# Substitutions in a nanobody directed at major surface protein 3

The nanobody covers a largely helical surface of major surface protein 3 from Burkholderiaceae. Glycine and alanine form a low stretch along one helix, bordered by leucines, a phenylalanine and several polar side chains, with a second helical segment alongside. All structures and binding effects described here are computed predictions, and none has been measured.

Target sequence: MSQQPTPDEGRQSQLEQMEAAVGHLQDSVRSQSIAAGAAKGLAFSLVETLGALIGDPDLPEHARSGYEALRDKVNELMAAPERP

Starting nanobody: EVQLVESGGRLVRTGGSLRLSCAASGSISSIDVMGWFRQAPGKEREVVALIAIATGATWHADFVKGRFTISRDNAKNTVYLQMNSLKPEDTAVYYCAAFDLPGFSDYWGQGTQVTVSS

Co-folded model of the target and the binder:
Amino acid sequence: MSQQPTPDEGRQSQLEQMEAAVGHLQDSVRSQSIAAGAAKGLAFSLVETLGALIGDPDLPEHARSGYEALRDKVNELMAAPERP
Amino acid sequence: EVQLVESGGRLVRTGGSLRLSCAASGSISSIDVMGWFRQAPGKEREVVALIAIATGATWHADFVKGRFTISRDNAKNTVYLQMNSLKPEDTAVYYCAAFDLPGFSDYWGQGTQVTVSS
Repeated sequence: MSQQPTPDEGRQSQLEQMEAAVGHLQDSVRSQSIAAGAAKGLAFSLVETLGALIGDPDLPEHARSGYEALRDKVNELMAAPERP
Repeated sequence: EVQLVESGGRLVRTGGSLRLSCAASGSISSIDVMGWFRQAPGKEREVVALIAIATGATWHADFVKGRFTISRDNAKNTVYLQMNSLKPEDTAVYYCAAFDLPGFSDYWGQGTQVTVSS
């Protein structure tokens, strides 16, 4: 069992994890290395997870702003025009 | 590992109804989203509906809104797709999918054939 980080360290690590996941999705979509259906499912999971994080009443404002920006990016990926 | 088993696909007439089921088993504790996709002959696989496991939030593609409804039975680790007002354009193999965000992984069933006759 690994040690639990302090709340601030946990929030920083979680923000970094979400940044990495969104970046990974974006790179996979741009390089066409992921099937569109898989991208849609993972994008939906990201949006729901980010929404839950944003809803934490103890969330510092910088973390909230970061999660909101990531959610906006994922929603833009989901709304992108169909490719020819 | 996650196993998904679809059932319920069959031949129905235009205007008919059908319910698909997908049972999930295995290492399912990390699954964040389940959903239904479909693939008609000569077409790409497309998303039909999604459900978030923790919250129950749903999403439906515009081409099925008002006709198809995704739902989930928490006690059975099973998701359903209720399909009403079926059209020949709905003819496809329907796939259940599950998505694990921490593992950045997707899982798929073998598919169940739905055929809607005129």

Residues are numbered sequentially along each chain, not by an antibody scheme. All three of the binder's complementarity-determining regions (CDRs) meet the target. In CDR1, Val33 rests on target Phe44 and Ser45. In CDR2, Leu50 and Trp59 lie against target Phe44, while Ala52 touches target Glu48 and Thr55 hydrogen-bonds to it.

In CDR3, Phe99 covers target Ala38, Gly41 and Leu42; Leu101 meets target Ser45, Leu46 and Thr49; Phe104 reaches target His24, Leu25 and Leu42; and Asp106 touches target Ala38. Framework residues Phe37 and Val47 contact target Gly37 and Lys40, respectively. Each variant is compared with the baseline, the best design up to that point.

## A52V and T58S

The A52V/T58S variant shows reduced predicted binding. In the baseline, binder Ala52 sits against target Glu48, whereas binder Thr58 only grazes target Phe44. A branched valine may crowd the glutamate, but the variant cannot be placed reliably enough to confirm this.

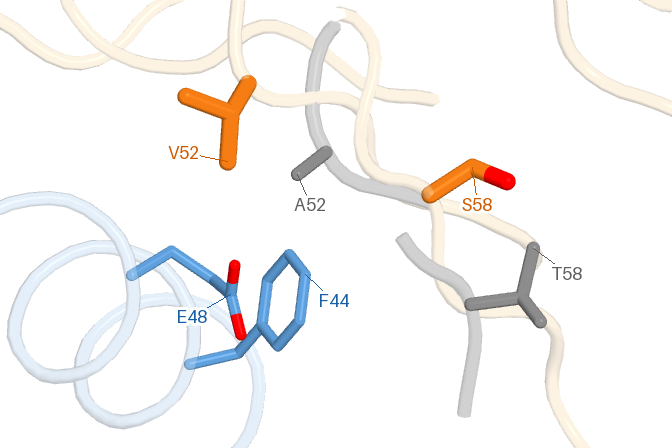
A52V and T58S near target Phe44 and Glu48, with old side chains in gray, new ones in orange and target residues in blue. Dashes in these pictures mark polar contacts in a single prediction; the text counts only contacts that most of the models share.

## A52N and D106E

Within the binder, A52N with D106E decreases predicted affinity. Both substitutions enlarge side chains that already touch the target, at Glu48 and Ala38 respectively. Limited room at binder position 52 would again fit, although the new contacts are uncertain.

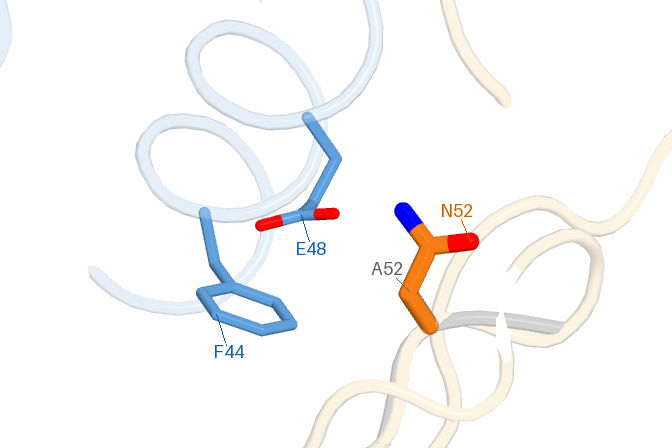
A52N overlaid on the baseline pose, beside target Phe44 and Glu48.

## T55G and F99A

With T55G and F99A, the nanobody is predicted to be a poorer binder than the baseline. Glycine lacks the hydroxyl available to bond with target Glu48, and alanine lacks the ring that covers target Gly41 and its neighbours. Either loss could matter, and no dependable bound structure emerges.

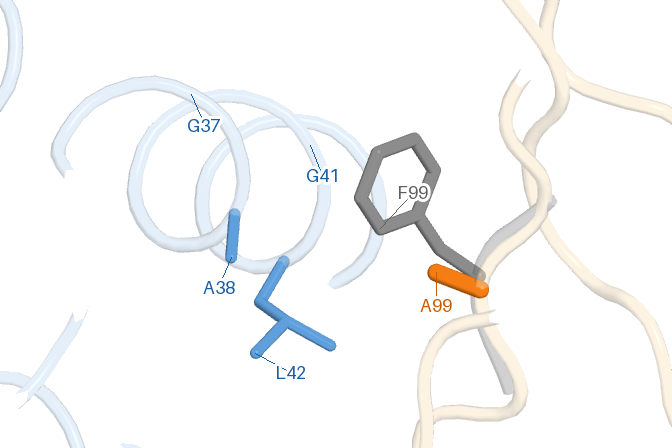
F99A superimposed on the baseline pose, with target Gly37, Ala38, Gly41 and Leu42.

## L101I and F104I

Predicted binding is impaired in the L101I/F104I variant. The original CDR3 residues together span target Leu25, Leu42 and Leu46. Both replacements remain hydrophobic, which suggests that shape also matters, but their placement is unresolved and their effects cannot be separated here.

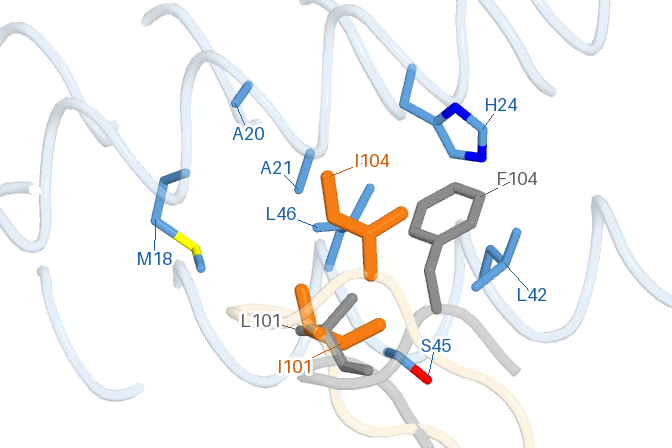
L101I and F104I among target Met18, Ala21, His24, Leu42 and Leu46.

## T55N and F99V

The T55N/F99V variant is expected to associate with the target less readily than the baseline. Asparagine changes the hydrogen-bonding group offered to target Glu48, and valine may be too short to cover target Ala38, Gly41 and Leu42. The modelled complex is too uncertain to test either idea.

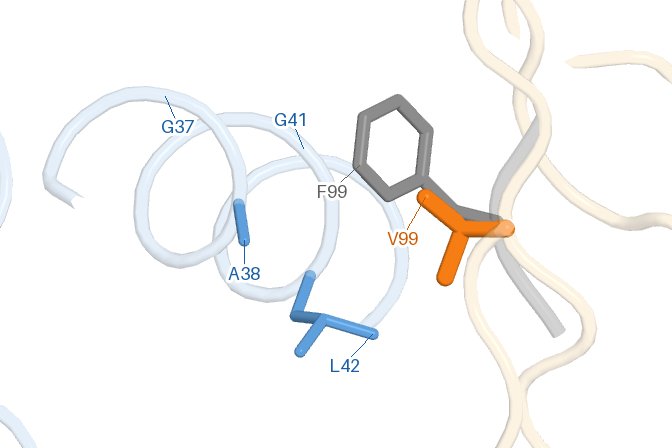
F99V laid onto the baseline pose, facing target Gly37, Ala38, Gly41 and Leu42.

## V33A and L50H

The V33A/L50H variant shows reduced computed binding. Both original side chains lie against target Phe44. Alanine gives up nonpolar surface without adding a bonding group, and histidine brings a rigid, polar ring. Either might suit this site less well, though neither can be positioned with confidence.

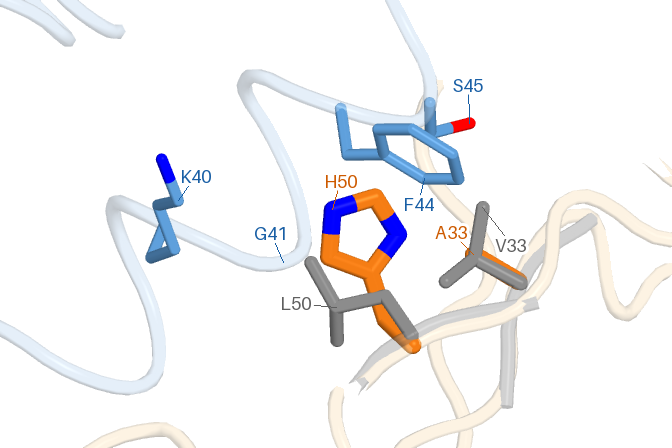
V33A and L50H overlaid on the baseline pose, with target Lys40, Gly41, Phe44 and Ser45.

## L50I and F104N

Together, L50I and F104N lower the binder's predicted affinity. Isoleucine moves the side-chain branch beside target Phe44, while asparagine offers a small amide where a ring meets target Leu25 and Leu42. Lost hydrophobic burial is plausible, but the bound arrangement remains unclear.

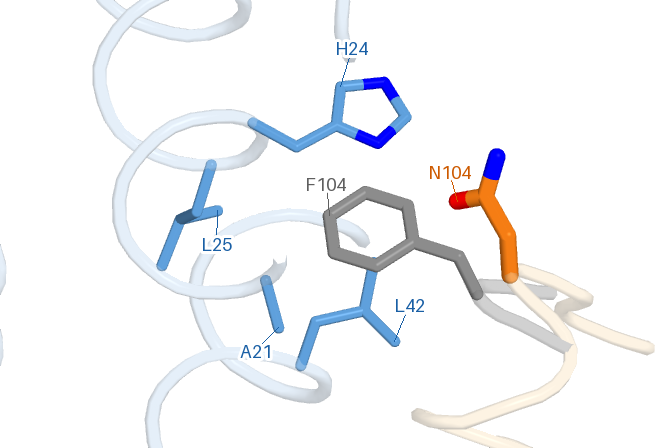
F104N placed on the baseline pose, near target Ala21, His24, Leu25 and Leu42.

## L50M and F99L

L50M with F99L is predicted to make a poorer binder than the baseline. Methionine retains nonpolar character for target Phe44, as leucine does for the patch around target Gly41. Because glycine leaves the helix backbone exposed, a flat ring may cover it better than leucine, an inference without a reliable structure behind it.

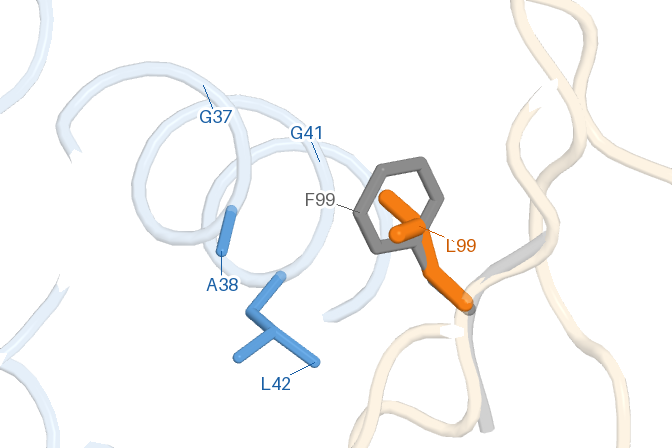
F99L superimposed on the baseline pose, over target Gly37, Ala38, Gly41 and Leu42.

## F99H and F104W

In terms of modelled binding, the F99H/F104W variant is impaired. The binder's two phenylalanines share target Leu42. Histidine is more polar and tryptophan bulkier, so aromaticity alone appears insufficient at one or both sites. Where the new rings settle is unknown.

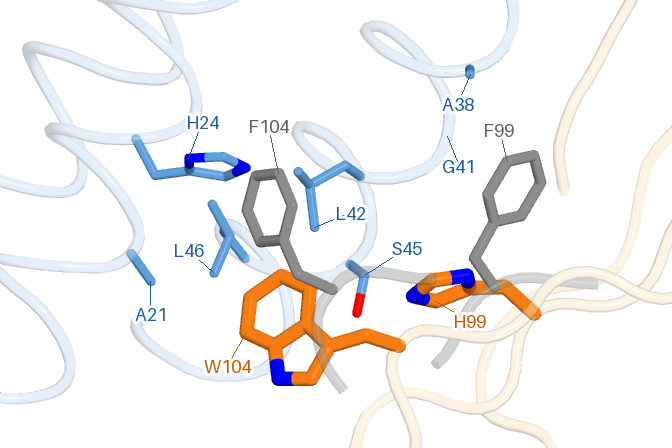
F99H and F104W with target His24, Ala38, Gly41, Leu42 and neighbouring residues.

## D32N and A57R

The D32N/A57R variant is predicted to associate more readily than the baseline. Binder Asp32 only brushes target Ser45, whereas Asn32 lies against it and hydrogen-bonds to its side chain, its backbone and target Thr49. Binder Ala57 scarcely reaches target Phe44 and Glu48, whereas the longer Arg57 rests on the ring and forms a salt bridge with the carboxylate.

Elsewhere, binder Trp59 gains contact with target Glu82, binder Leu101 exchanges target Ser45 for Met18, and binder Asp106 draws back from target Ala38. Removing a negative charge and adding a positive one plausibly suits the surroundings of target Glu48, although the credit cannot be divided. Both substitutions enter the baseline.

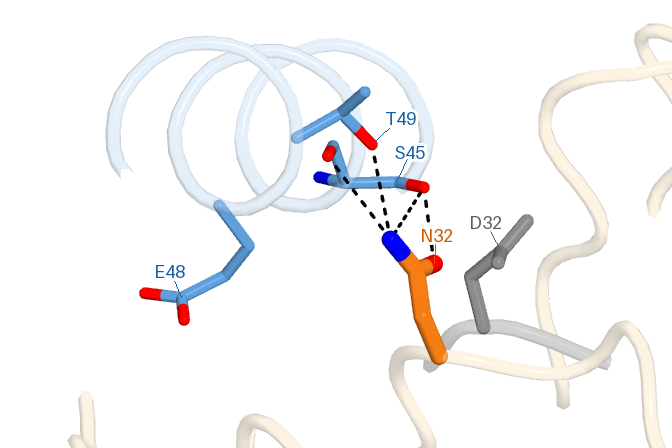
D32N beside target Ser45, Glu48 and Thr49.

## N32T and D106G

The N32T/D106G variant shows weaker predicted binding. Threonine may not reproduce the amide's hydrogen bonds to target Ser45 and Thr49. Binder Asp106 now makes little contact with target Ala38, but glycine could loosen CDR3. The variant's own contacts cannot be assigned.

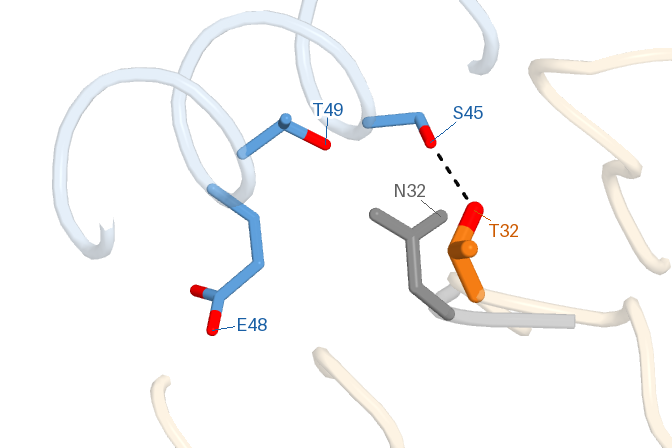
N32T near target Ser45, Glu48 and Thr49.

## R57E and F104D

Within the binder, R57E with F104D greatly decreases predicted affinity. Glutamate replaces the salt-bridge partner of target Glu48 with a like charge, and aspartate replaces the ring against target Leu25 and Leu42. Repulsion and the cost of burying a charge are reasonable explanations, though no trustworthy complex results.

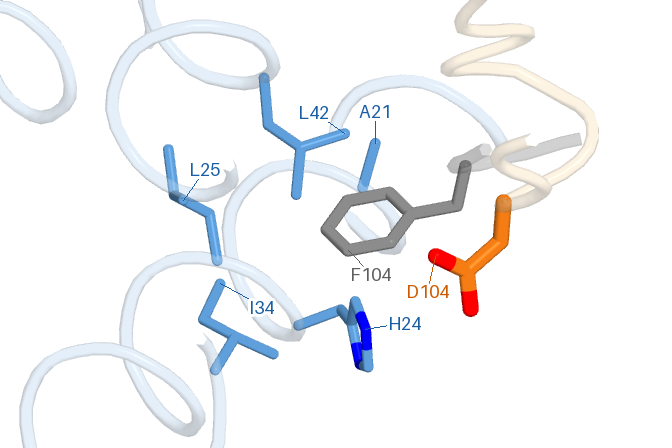
F104D among target Ala21, His24, Leu25, Ile34 and Leu42.

## T55R and F99T

Carrying T55R and F99T, the nanobody is expected to bind more poorly than the baseline. Arginine could in principle pair with target Glu48 in place of the threonine hydrogen bond, but its position is undetermined. Any such benefit may be outweighed by removing the ring over target Gly41.

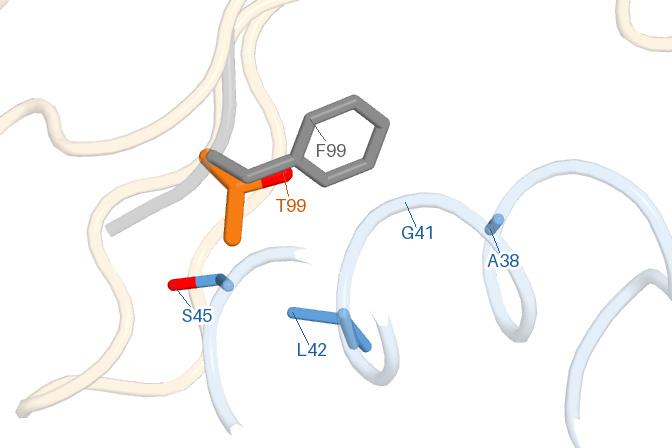
F99T overlaid on the baseline pose, with target Ala38, Gly41, Leu42 and Ser45.

## N32A and F99Q

Computed binding is impaired in the N32A/F99Q variant. Alanine cannot make side-chain hydrogen bonds to target Ser45 and Thr49, and glutamine offers a polar group to the nonpolar patch at target Ala38 and Leu42. Both may contribute, but the geometry is unresolved.

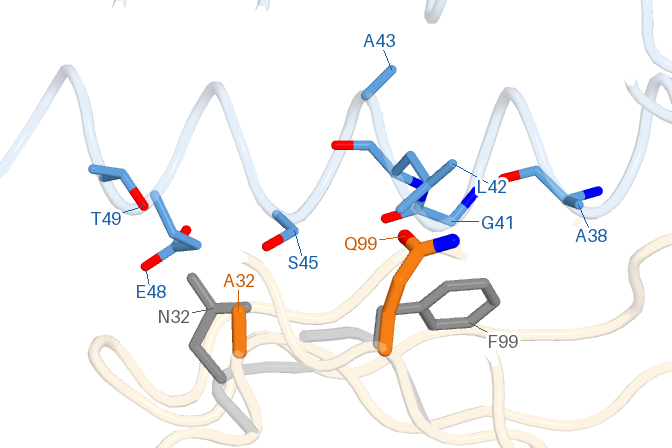
N32A and F99Q along target Ala38, Gly41, Leu42, Ser45 and Thr49.

## T58D and F104Y

The T58D/F104Y variant is predicted to associate about as readily as the baseline. Binder Asp58, like threonine, only skims target Phe44. Binder Tyr104 lightly touches target Ala21 and Leu42, replacing the fuller packing of phenylalanine, and the contacts of binder Trp59 with target Glu82 and binder Leu101 with target Met18 disappear. These losses do not explain the neutral result. The baseline is retained.

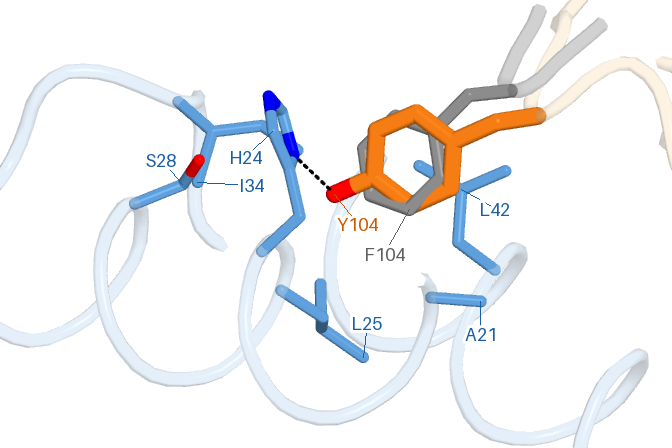
F104Y surrounded by target Ala21, His24, Leu25, Ser28, Ile34 and Leu42.

## I53E and R57A

The I53E/R57A variant shows sharply reduced predicted binding. Binder Ile53 has no consistent target contact, whereas binder Arg57 engages target Phe44 and Glu48. Removing that salt bridge while adding an acid to CDR2 probably worsens the charge match, although no reliable binding mode is found.

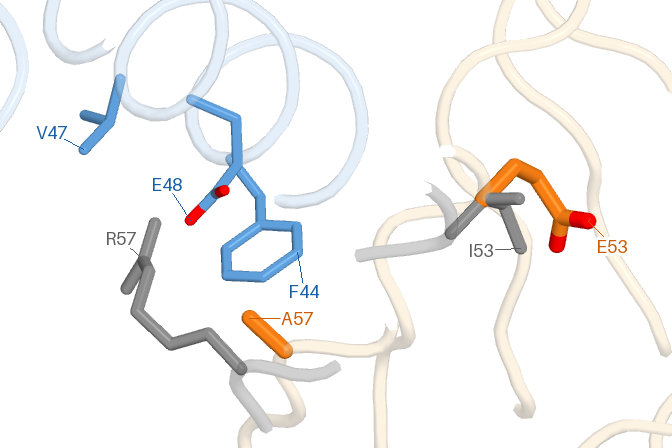
I53E and R57A with target Phe44, Val47 and Glu48.

## A52V and F104R

Together, A52V and F104R greatly lower the binder's modelled affinity. Valine adds bulk where alanine meets target Glu48, and arginine brings charge where phenylalanine meets target Leu25 and Leu42. Crowding and lost hydrophobic packing could both contribute, but the new contacts are uncertain.

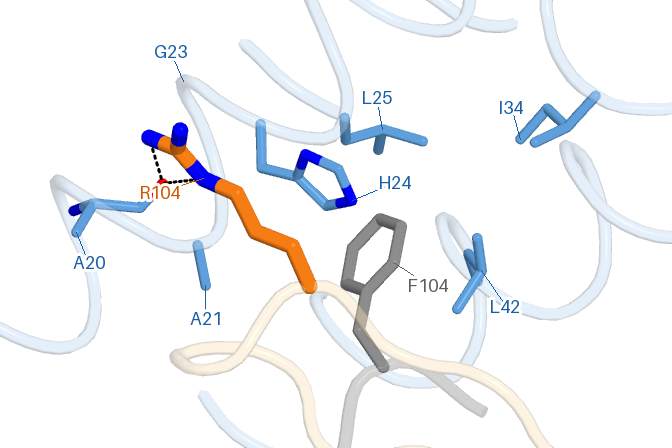
F104R near target Ala21, His24, Leu25, Ile34 and Leu42.

## V33S and L50M

V33S with L50M is predicted to make a far better binder than the baseline. Binder Ser33 keeps valine's contact with target Phe44 and replaces its packing against target Ser45 with a hydrogen bond. Binder Met50 stays on target Phe44 but gives up the contact that leucine makes with target Gly41 in the baseline.

Binder Ala52, Arg57 and Leu101 gain packing against target Phe44, Glu48 and Ser45, respectively, while binder Asn32 loses its hydrogen bonds to target Ser45 and Thr49. A small polar residue and a flexible nonpolar one may together let the loops settle more favorably on the helix. Both substitutions are carried forward.

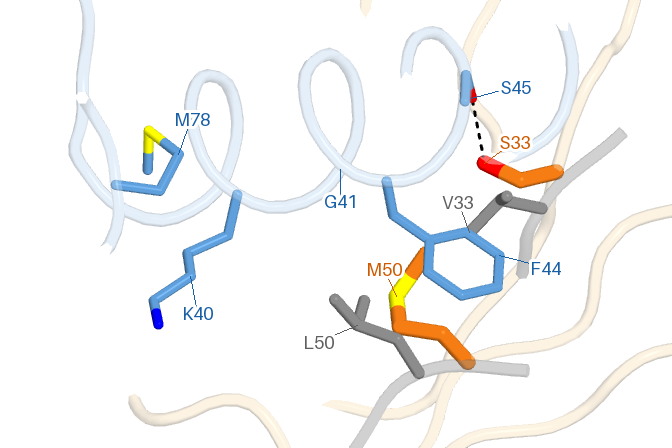
V33S and L50M with target Lys40, Gly41, Phe44, Ser45 and Met78.

## L101I and P102G

Predicted binding is improved in the L101I/P102G variant. In the baseline, binder Leu101 contacts target Ser45 and Leu46; isoleucine keeps both and adds target Met18 and Thr49. Binder Ser33 also gains packing against target Ser45. Neither proline nor glycine at binder position 102 contacts the target consistently, so any contribution is probably through loop conformation.

The earlier decline with L101I may therefore reflect its partner, F104I, or the different surrounding sequence. Both L101I and P102G are kept.

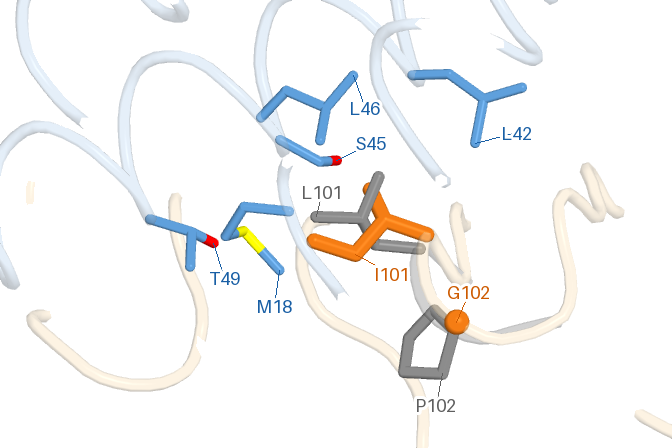
L101I and P102G near target Met18, Leu42, Ser45, Leu46 and Thr49.

## D32N, V33S, L50M, A57R, L101I and P102G combined

The best design carries these substitutions, has a confidently modelled interface and is predicted to bind far better than the starting nanobody.

Final sequence: EVQLVESGGRLVRTGGSLRLSCAASGSISSINSMGWFRQAPGKEREVVAMIAIATGRTWHADFVKGRFTISRDNAKNTVYLQMNSLKPEDTAVYYCAAFDIGGFSDYWGQGTQVTVSS

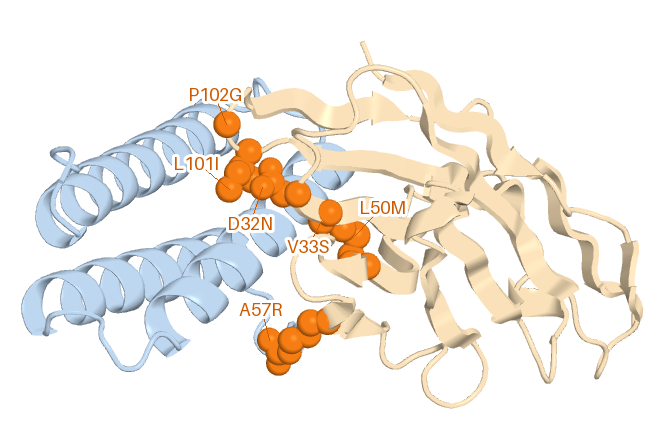
The whole final complex, with the target in pale blue, the binder in pale orange and side chains that differ from the start as orange spheres.

The predictions favor hydrophobic CDR3 side chains of particular shapes. Binder Phe99 covers target Ala38, Gly41 and Leu42, and every variant replacing it fares worse, though always with a second substitution. Binder Phe104 lies among target His24, Leu25, Ser28, Ile34 and Leu42, and tyrosine is the only replacement tried that appears tolerated. Isoleucine at binder position 101, paired with glycine at 102, bridges target Met18 and Leu46.

Around target Phe44, the predictions favor methionine at binder position 50, a small alanine at 52 and the existing Trp59, together with serine at 33 to hydrogen-bond with target Ser45. Target Glu48 is best matched by a long, positive side chain, binder Arg57. Binder Asn32 is retained, but its hydrogen bonds appear dispensable once Ser33 and Met50 are present.

The predictions argue against smaller or polar residues at binder position 99 and added bulk at 52. Above all, they disfavor a charge at binder position 104, or losing Arg57 while making CDR2 more acidic, the changes that accompany the largest computed losses in binding.